Side-chain swaps in a nanobody designed against bacterial transaldolase

The target was a bacterial transaldolase.

Target sequence: MKLIQDLAKAGVKQNVTALMTLEQVRDVTHALAHGPSAYISVFAGRIADTGCDPLSIMRDALTIMQPYAQLELIWASPRELLNVIQADEIGCHIITVTNDILKKLETIGKDLMEFSLETVKMFRSDAIAAGFELVISEEEAFV

Starting nanobody sequence (both chains numbered sequentially): QVQLQESGGGLVQPGGSLRLSCAASGTPFRPNITGWYRQAPGKERELVASIGNRSFQVYAESVEGRFTISRDNVKNTLYLQMNSLKPEDTAMYYCRDVYDSSWGQGTQVTVSS

All structures and outcomes described here were computed predictions of the interface, and none was tested by experiment.

The first mutant, Gly52→Leu in the nanobody's CDR2, was predicted to be tolerated, faring about as well as the starting design. Neither the glycine nor the leucine made a consistent contact with the target. Nearby, binder Arg54 lost its salt bridge with target Asp88, while binder Asn53 gained a hydrogen bond to the same aspartate, so one polar contact may have made up for the other. The swap was not kept, and the starting design remained the parent, the design on which the next mutant was built.

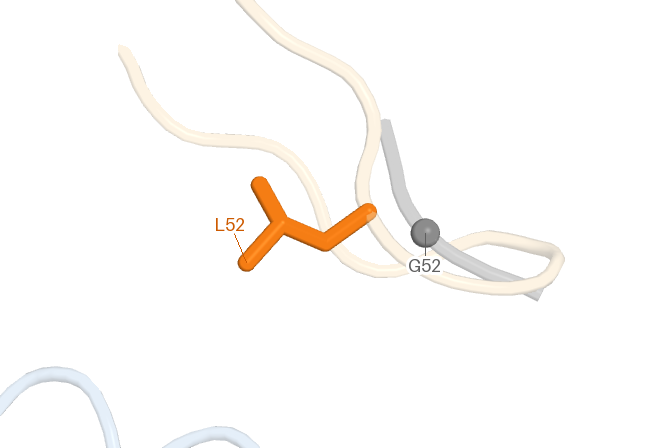
Gly52→Leu is shown with the old side chain in gray and the new one in orange; target residues are blue in the close-ups, but none lies near enough to be drawn here. Throughout, dashed lines are the polar contacts of just the one model drawn; the discussion ignores those that don't recur across predictions.

Arg54→Tyr + Tyr99→Arg, in CDR2 and CDR3 respectively, was predicted to be severely damaging. In the parent, Arg54 formed a salt bridge with target Asp88 and a hydrogen bond to its backbone, whereas binder Tyr99 had no lasting contact with the target. The mutant could not be placed on the target with confidence. Removing the positive charge beside Asp88 may have contributed, but the effects of the two swaps could not be separated, and both were discarded.

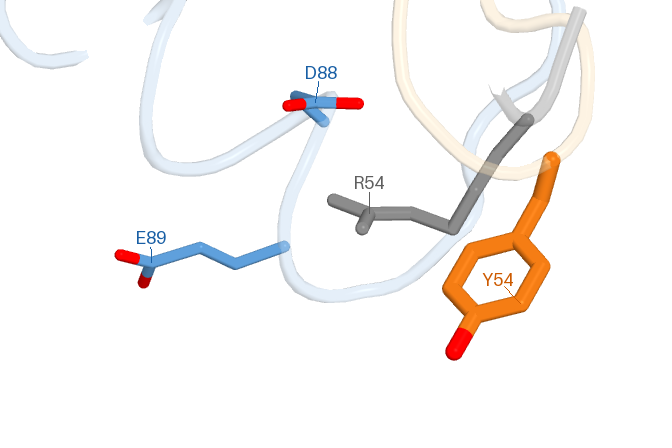
Arg54→Tyr is shown with target Asp88 and Glu89.

Phe56→Asp, in CDR2, was predicted to be highly damaging. The parent's phenylalanine lay against target Ala87 and Asp88 on a helix, Cys92 and His93 in a loop, and Ile94 and Ile95 on a strand. With aspartate, no reliable model of the complex emerged. A short, charged side chain probably could not cover this largely nonpolar patch, and it may also have been repelled by Asp88.

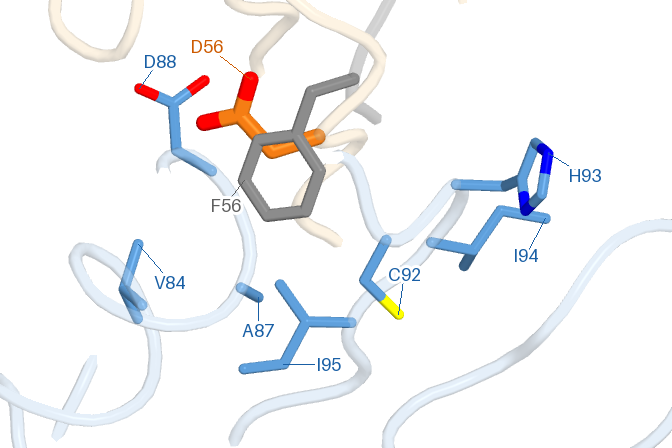
Phe56→Asp is shown among target Val84, Ala87, Asp88, Cys92, His93, Ile94 and Ile95.

Phe56→Tyr was also predicted to be strongly damaging. The swap added only a hydroxyl to the ring that sat between target Ala87 and Ile95, yet the binding arrangement became uncertain. The site may have had no room for the extra length, or no partner for a buried polar group. The parent kept its phenylalanine.

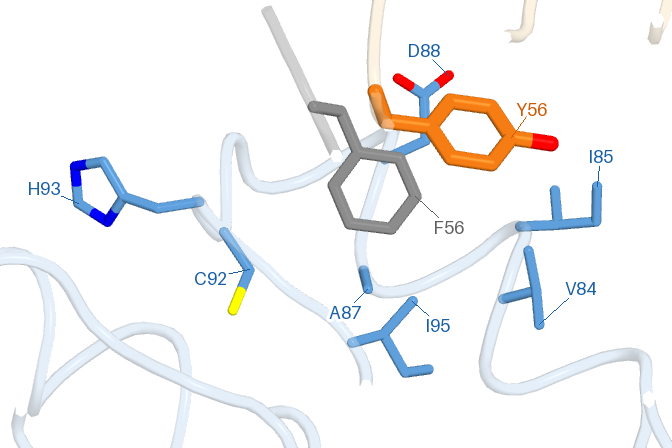
Phe56→Tyr is shown with target Val84, Ile85, Ala87, Asp88, Cys92, His93 and Ile95.

At the next CDR2 position, Gln57→Tyr was predicted to be very damaging and was dropped. The backbone of Gln57 was hydrogen-bonded to the backbones of target His93 and Ile95, as neighboring strands are in a β-sheet, and the residue also rested against Ile94. The mutant had no dependable placement. Tyrosine can make the same backbone bonds in principle, so the likelier problem was fitting its bulky ring beside the paired strands.

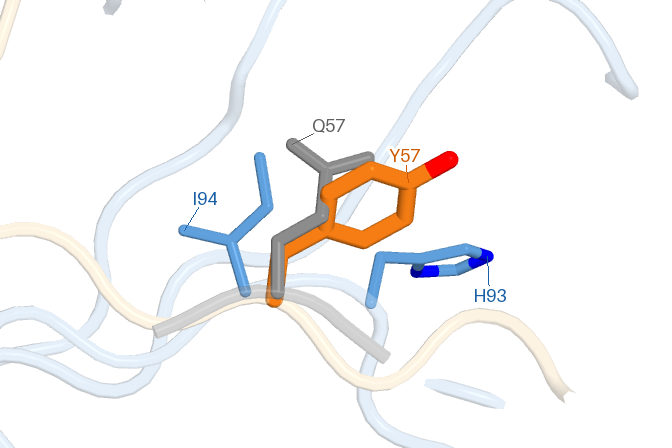
Gln57→Tyr is shown near target His93 and Ile94, with the mutant laid onto the parent's pose.

The CDR2 swap Ser55→Thr was predicted to be damaging, though less so than the preceding one. Ser55 only grazed target His93, but with threonine the complex was no longer modelled confidently. So marginal a contact did not explain the result, although a β-branched residue might have altered the shape of the loop. The parent was again unchanged.

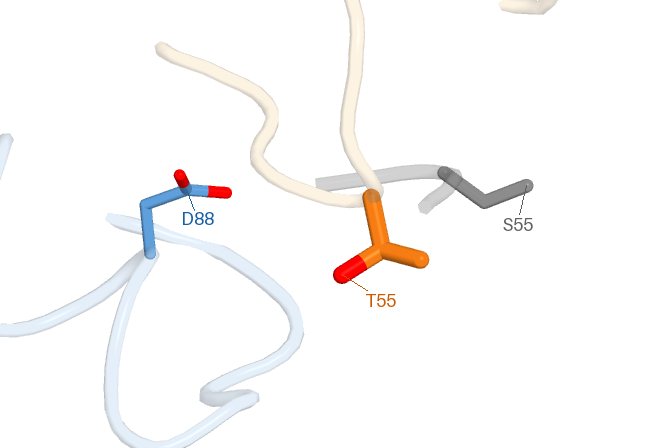
Ser55→Thr is shown with target Asp88.

Phe56→Leu was predicted to be advantageous. Leucine preserved the contacts with target Ala87, Asp88, Cys92, Ile94 and Ile95, giving up only His93 in this model. Elsewhere, binder Glu61 began to pack against target Val97, and binder Tyr99 gained a hydrogen bond to the backbone of target Glu106. Being still hydrophobic but smaller than phenylalanine, leucine may have filled the site while letting the rest of the nanobody settle more comfortably. This mutant became the parent.

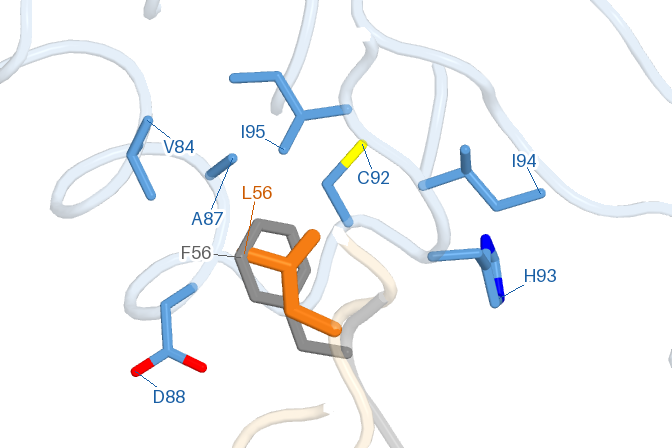
Phe56→Leu is shown among target Val84, Ala87, Asp88, Cys92, His93, Ile94 and Ile95.

On the new parent, Leu56→His was predicted to be severely damaging. The leucine's packing between the target helix and strand gave way to a complex with no well-defined orientation. Histidine is not much larger than leucine, which suggested that its polar ring, more than its size, was ill suited to neighbors such as target Ala87 and Ile95. Leu56 was retained.

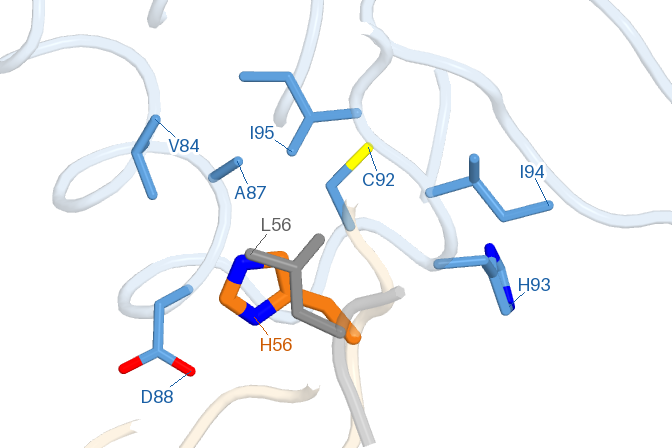
Leu56→His is shown with target Val84, Ala87, Asp88, Cys92, His93, Ile94 and Ile95.

For Val58→Tyr, also in CDR2, the predicted effect was strongly damaging. Val58 touched target Ile95 and Val97, both aliphatic residues on the strand that paired with the nanobody. No trustworthy arrangement was found for the mutant, which was set aside. A long aromatic side chain with a polar tip was probably hard to accommodate on this hydrophobic surface.

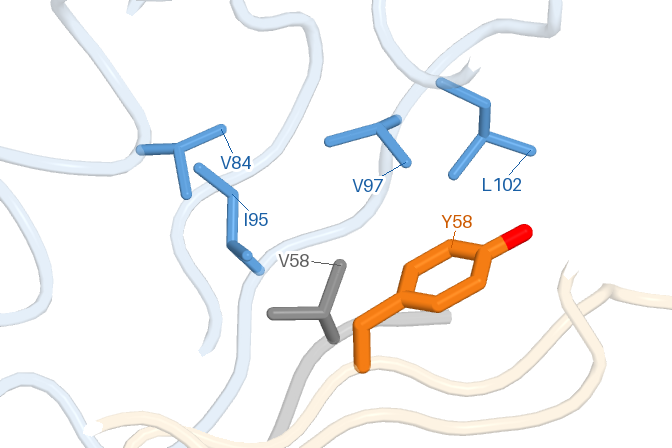
Val58→Tyr is shown with target Val84, Ile95, Val97 and Leu102.

The CDR2 double mutant Leu56→Tyr + Tyr59→Ser was predicted to be highly damaging. In the parent, Leu56 occupied the patch around target Ala87, while Tyr59 lay against target Ile94 and made backbone-to-backbone hydrogen bonds with Ile95 and Val97. The mutant's position on the target was unresolved. Serine would offer Ile94 much less surface, but tyrosine at position 56 had already been damaging alone, so the cost of the Tyr59 swap remained unknown. Neither swap was carried forward.

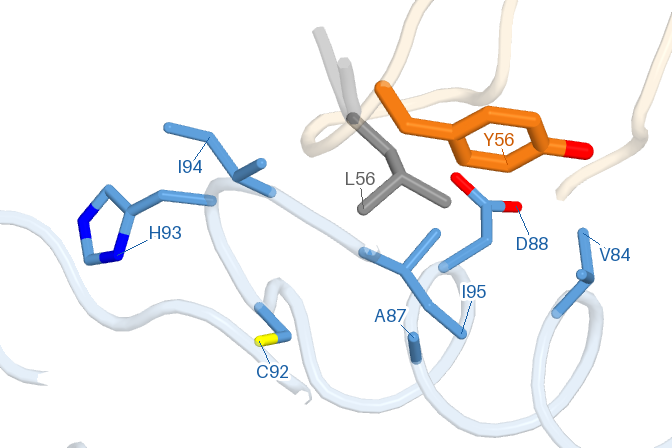
Leu56→Tyr from the double mutant is shown with target Val84, Ala87, Asp88, Cys92, His93, Ile94 and Ile95.

Val58→Leu gave a mutant predicted to be advantageous. Like valine, leucine contacted target Ile95 and Val97, but it also reached the helical residues Val84 and Leu105. The packing of binder Glu61 against target Val97 was lost, as was the hydrogen bond from binder Tyr99 to target Glu106. Fuller coverage of the hydrophobic surface, achieved with one extra carbon and no polar group, apparently outweighed those losses. The parent now carried both Leu56 and Leu58.

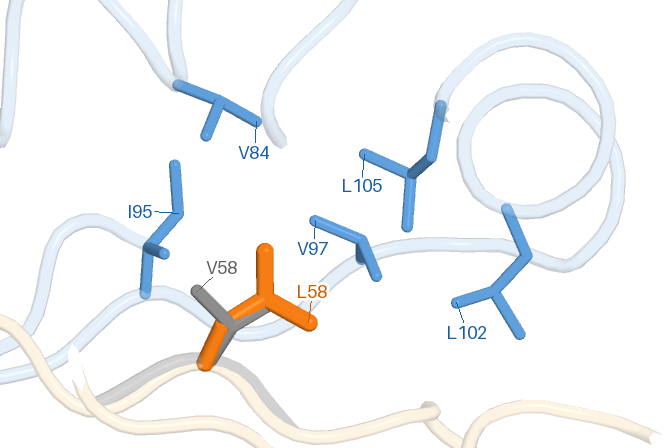
Val58→Leu is shown with target Val84, Ile95, Val97, Leu102 and Leu105.

In this background, Leu56→Tyr alone was predicted to be very damaging and was rejected. The parent's Leu56 contacted target Ala87, Asp88 and the stretch from Cys92 to Ile95, whereas the mutant could not be positioned reliably. The result matched the earlier tyrosine swaps at this position and supported the idea of a tight, nonpolar site.

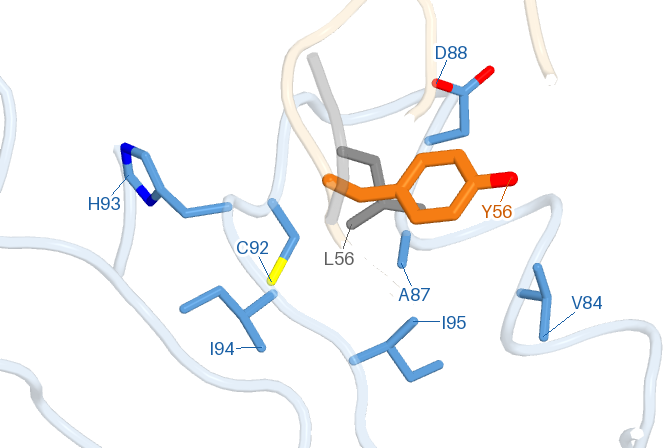
Leu56→Tyr is shown among target Val84, Ala87, Asp88, Cys92, His93, Ile94 and Ile95.

Together, Arg54→Phe + Leu58→Tyr were predicted to be severely damaging. The nanobody was modelled in a different orientation on the target. Phe54 lacked the arginine's salt bridge with target Asp88, instead making a backbone hydrogen bond to that residue and touching Gly91. Tyr58 kept the contact with target Leu105 and added Glu106, but lost Val84, Ile95 and Val97. This was consistent with tyrosine being excluded from the leucine's site, although either swap could have contributed to the shift. Neither was kept.

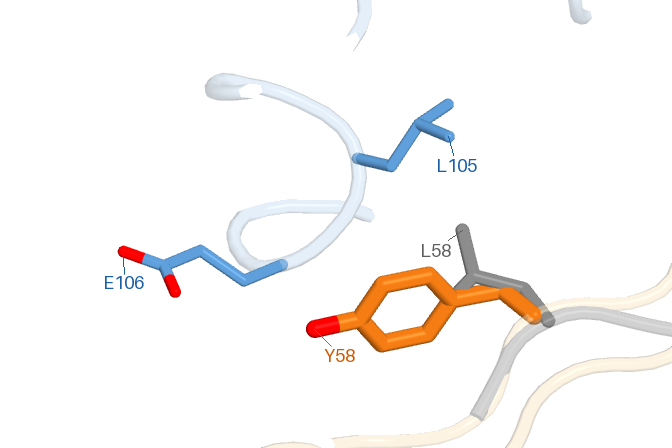
Leu58→Tyr is shown with target Leu105 and Glu106, with the parent laid onto the mutant's pose.

Leu58→Pro was predicted to be strongly damaging as well. Leucine had spanned target Val84, Ile95, Val97 and Leu105, and no credible complex was obtained with proline. Besides having a shorter reach, proline constrains the backbone, and it may have distorted the segment where binder residues 57 and 59 hydrogen-bonded to the target. The parent kept Leu58.

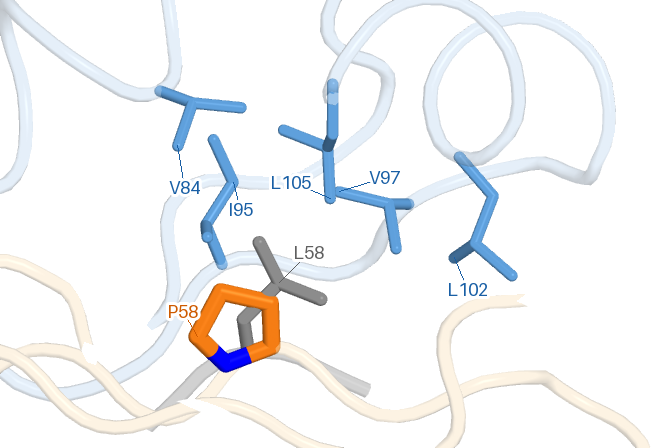
Leu58→Pro is shown with target Val84, Ile95, Val97, Leu102 and Leu105.

Pro31→Glu + Gln57→Arg, in CDR1 and CDR2 respectively, was predicted to be advantageous. Position 31 had no persistent contact with the target before or after the swap. Arg57 maintained the backbone hydrogen bonds with target His93 and Ile95 and the packing against Ile94, and it added a salt bridge with target Glu72. Arginine's long, flexible chain could plausibly lie along the isoleucine while delivering its charge to the glutamate. The salt bridge offered a possible explanation, but neither swap was tried alone, so the gain belonged to the pair. Both were kept.

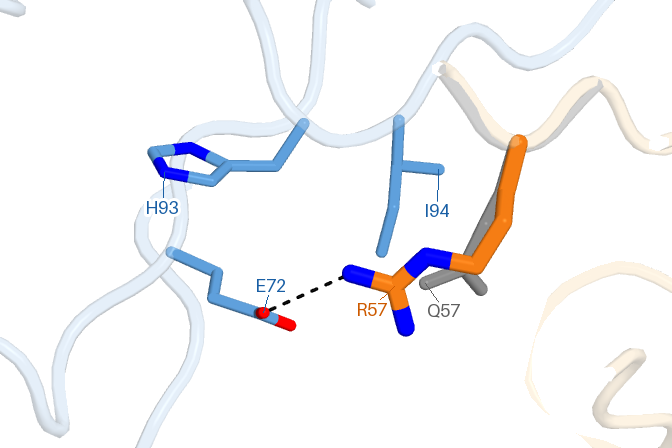
Gln57→Arg is shown with target Glu72, His93 and Ile94.

The best design overall thus carried Pro31→Glu + Phe56→Leu + Gln57→Arg + Val58→Leu. It was predicted to be far better than the starting nanobody, although its interface was modelled with only moderate confidence.

Final nanobody sequence: QVQLQESGGGLVQPGGSLRLSCAASGTPFRENITGWYRQAPGKERELVASIGNRSLRLYAESVEGRFTISRDNVKNTLYLQMNSLKPEDTAMYYCRDVYDSSWGQGTQVTVSS

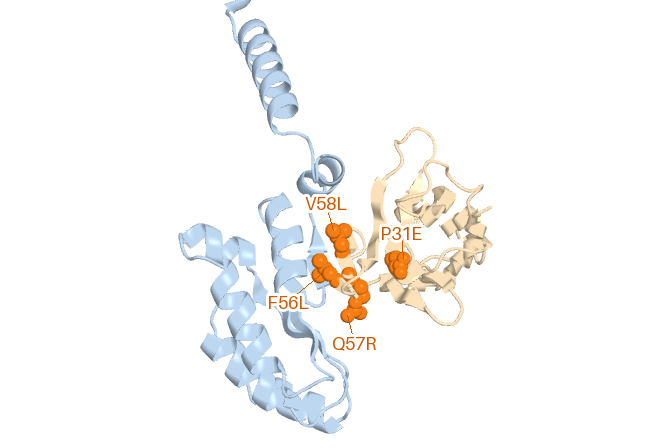
The whole final complex is shown with the target in pale blue, the binder in pale orange and the side chains that differ from the start as orange spheres.

Taken together, the predictions favored a binder that paired its backbone with the target segment from His93 to Val97, using CDR2 residues 57 and 59 and framework Glu61. Binder Tyr59 also covered target Ile94. The framework extended the interface, with Leu47 against target Leu102, Glu61 against Thr96 and Thr98, and Glu64 against Thr96, though these positions were never varied. Binder Arg54 stayed in contact with target Asp88, but its salt bridge was absent from the final model and so appeared dispensable.

For side chains, the predictions favored medium-sized aliphatic residues at binder positions 56 and 58, with one leucine between target Ala87 and Ile95 and the other reaching Val84, Val97 and Leu105. At position 57 they favored a long, flexible residue, with arginine reaching target Glu72, albeit tested only alongside Glu31. They argued against aspartate, histidine or tyrosine at 56, tyrosine at 57 or 58, proline at 58 and, less strongly, threonine at 55.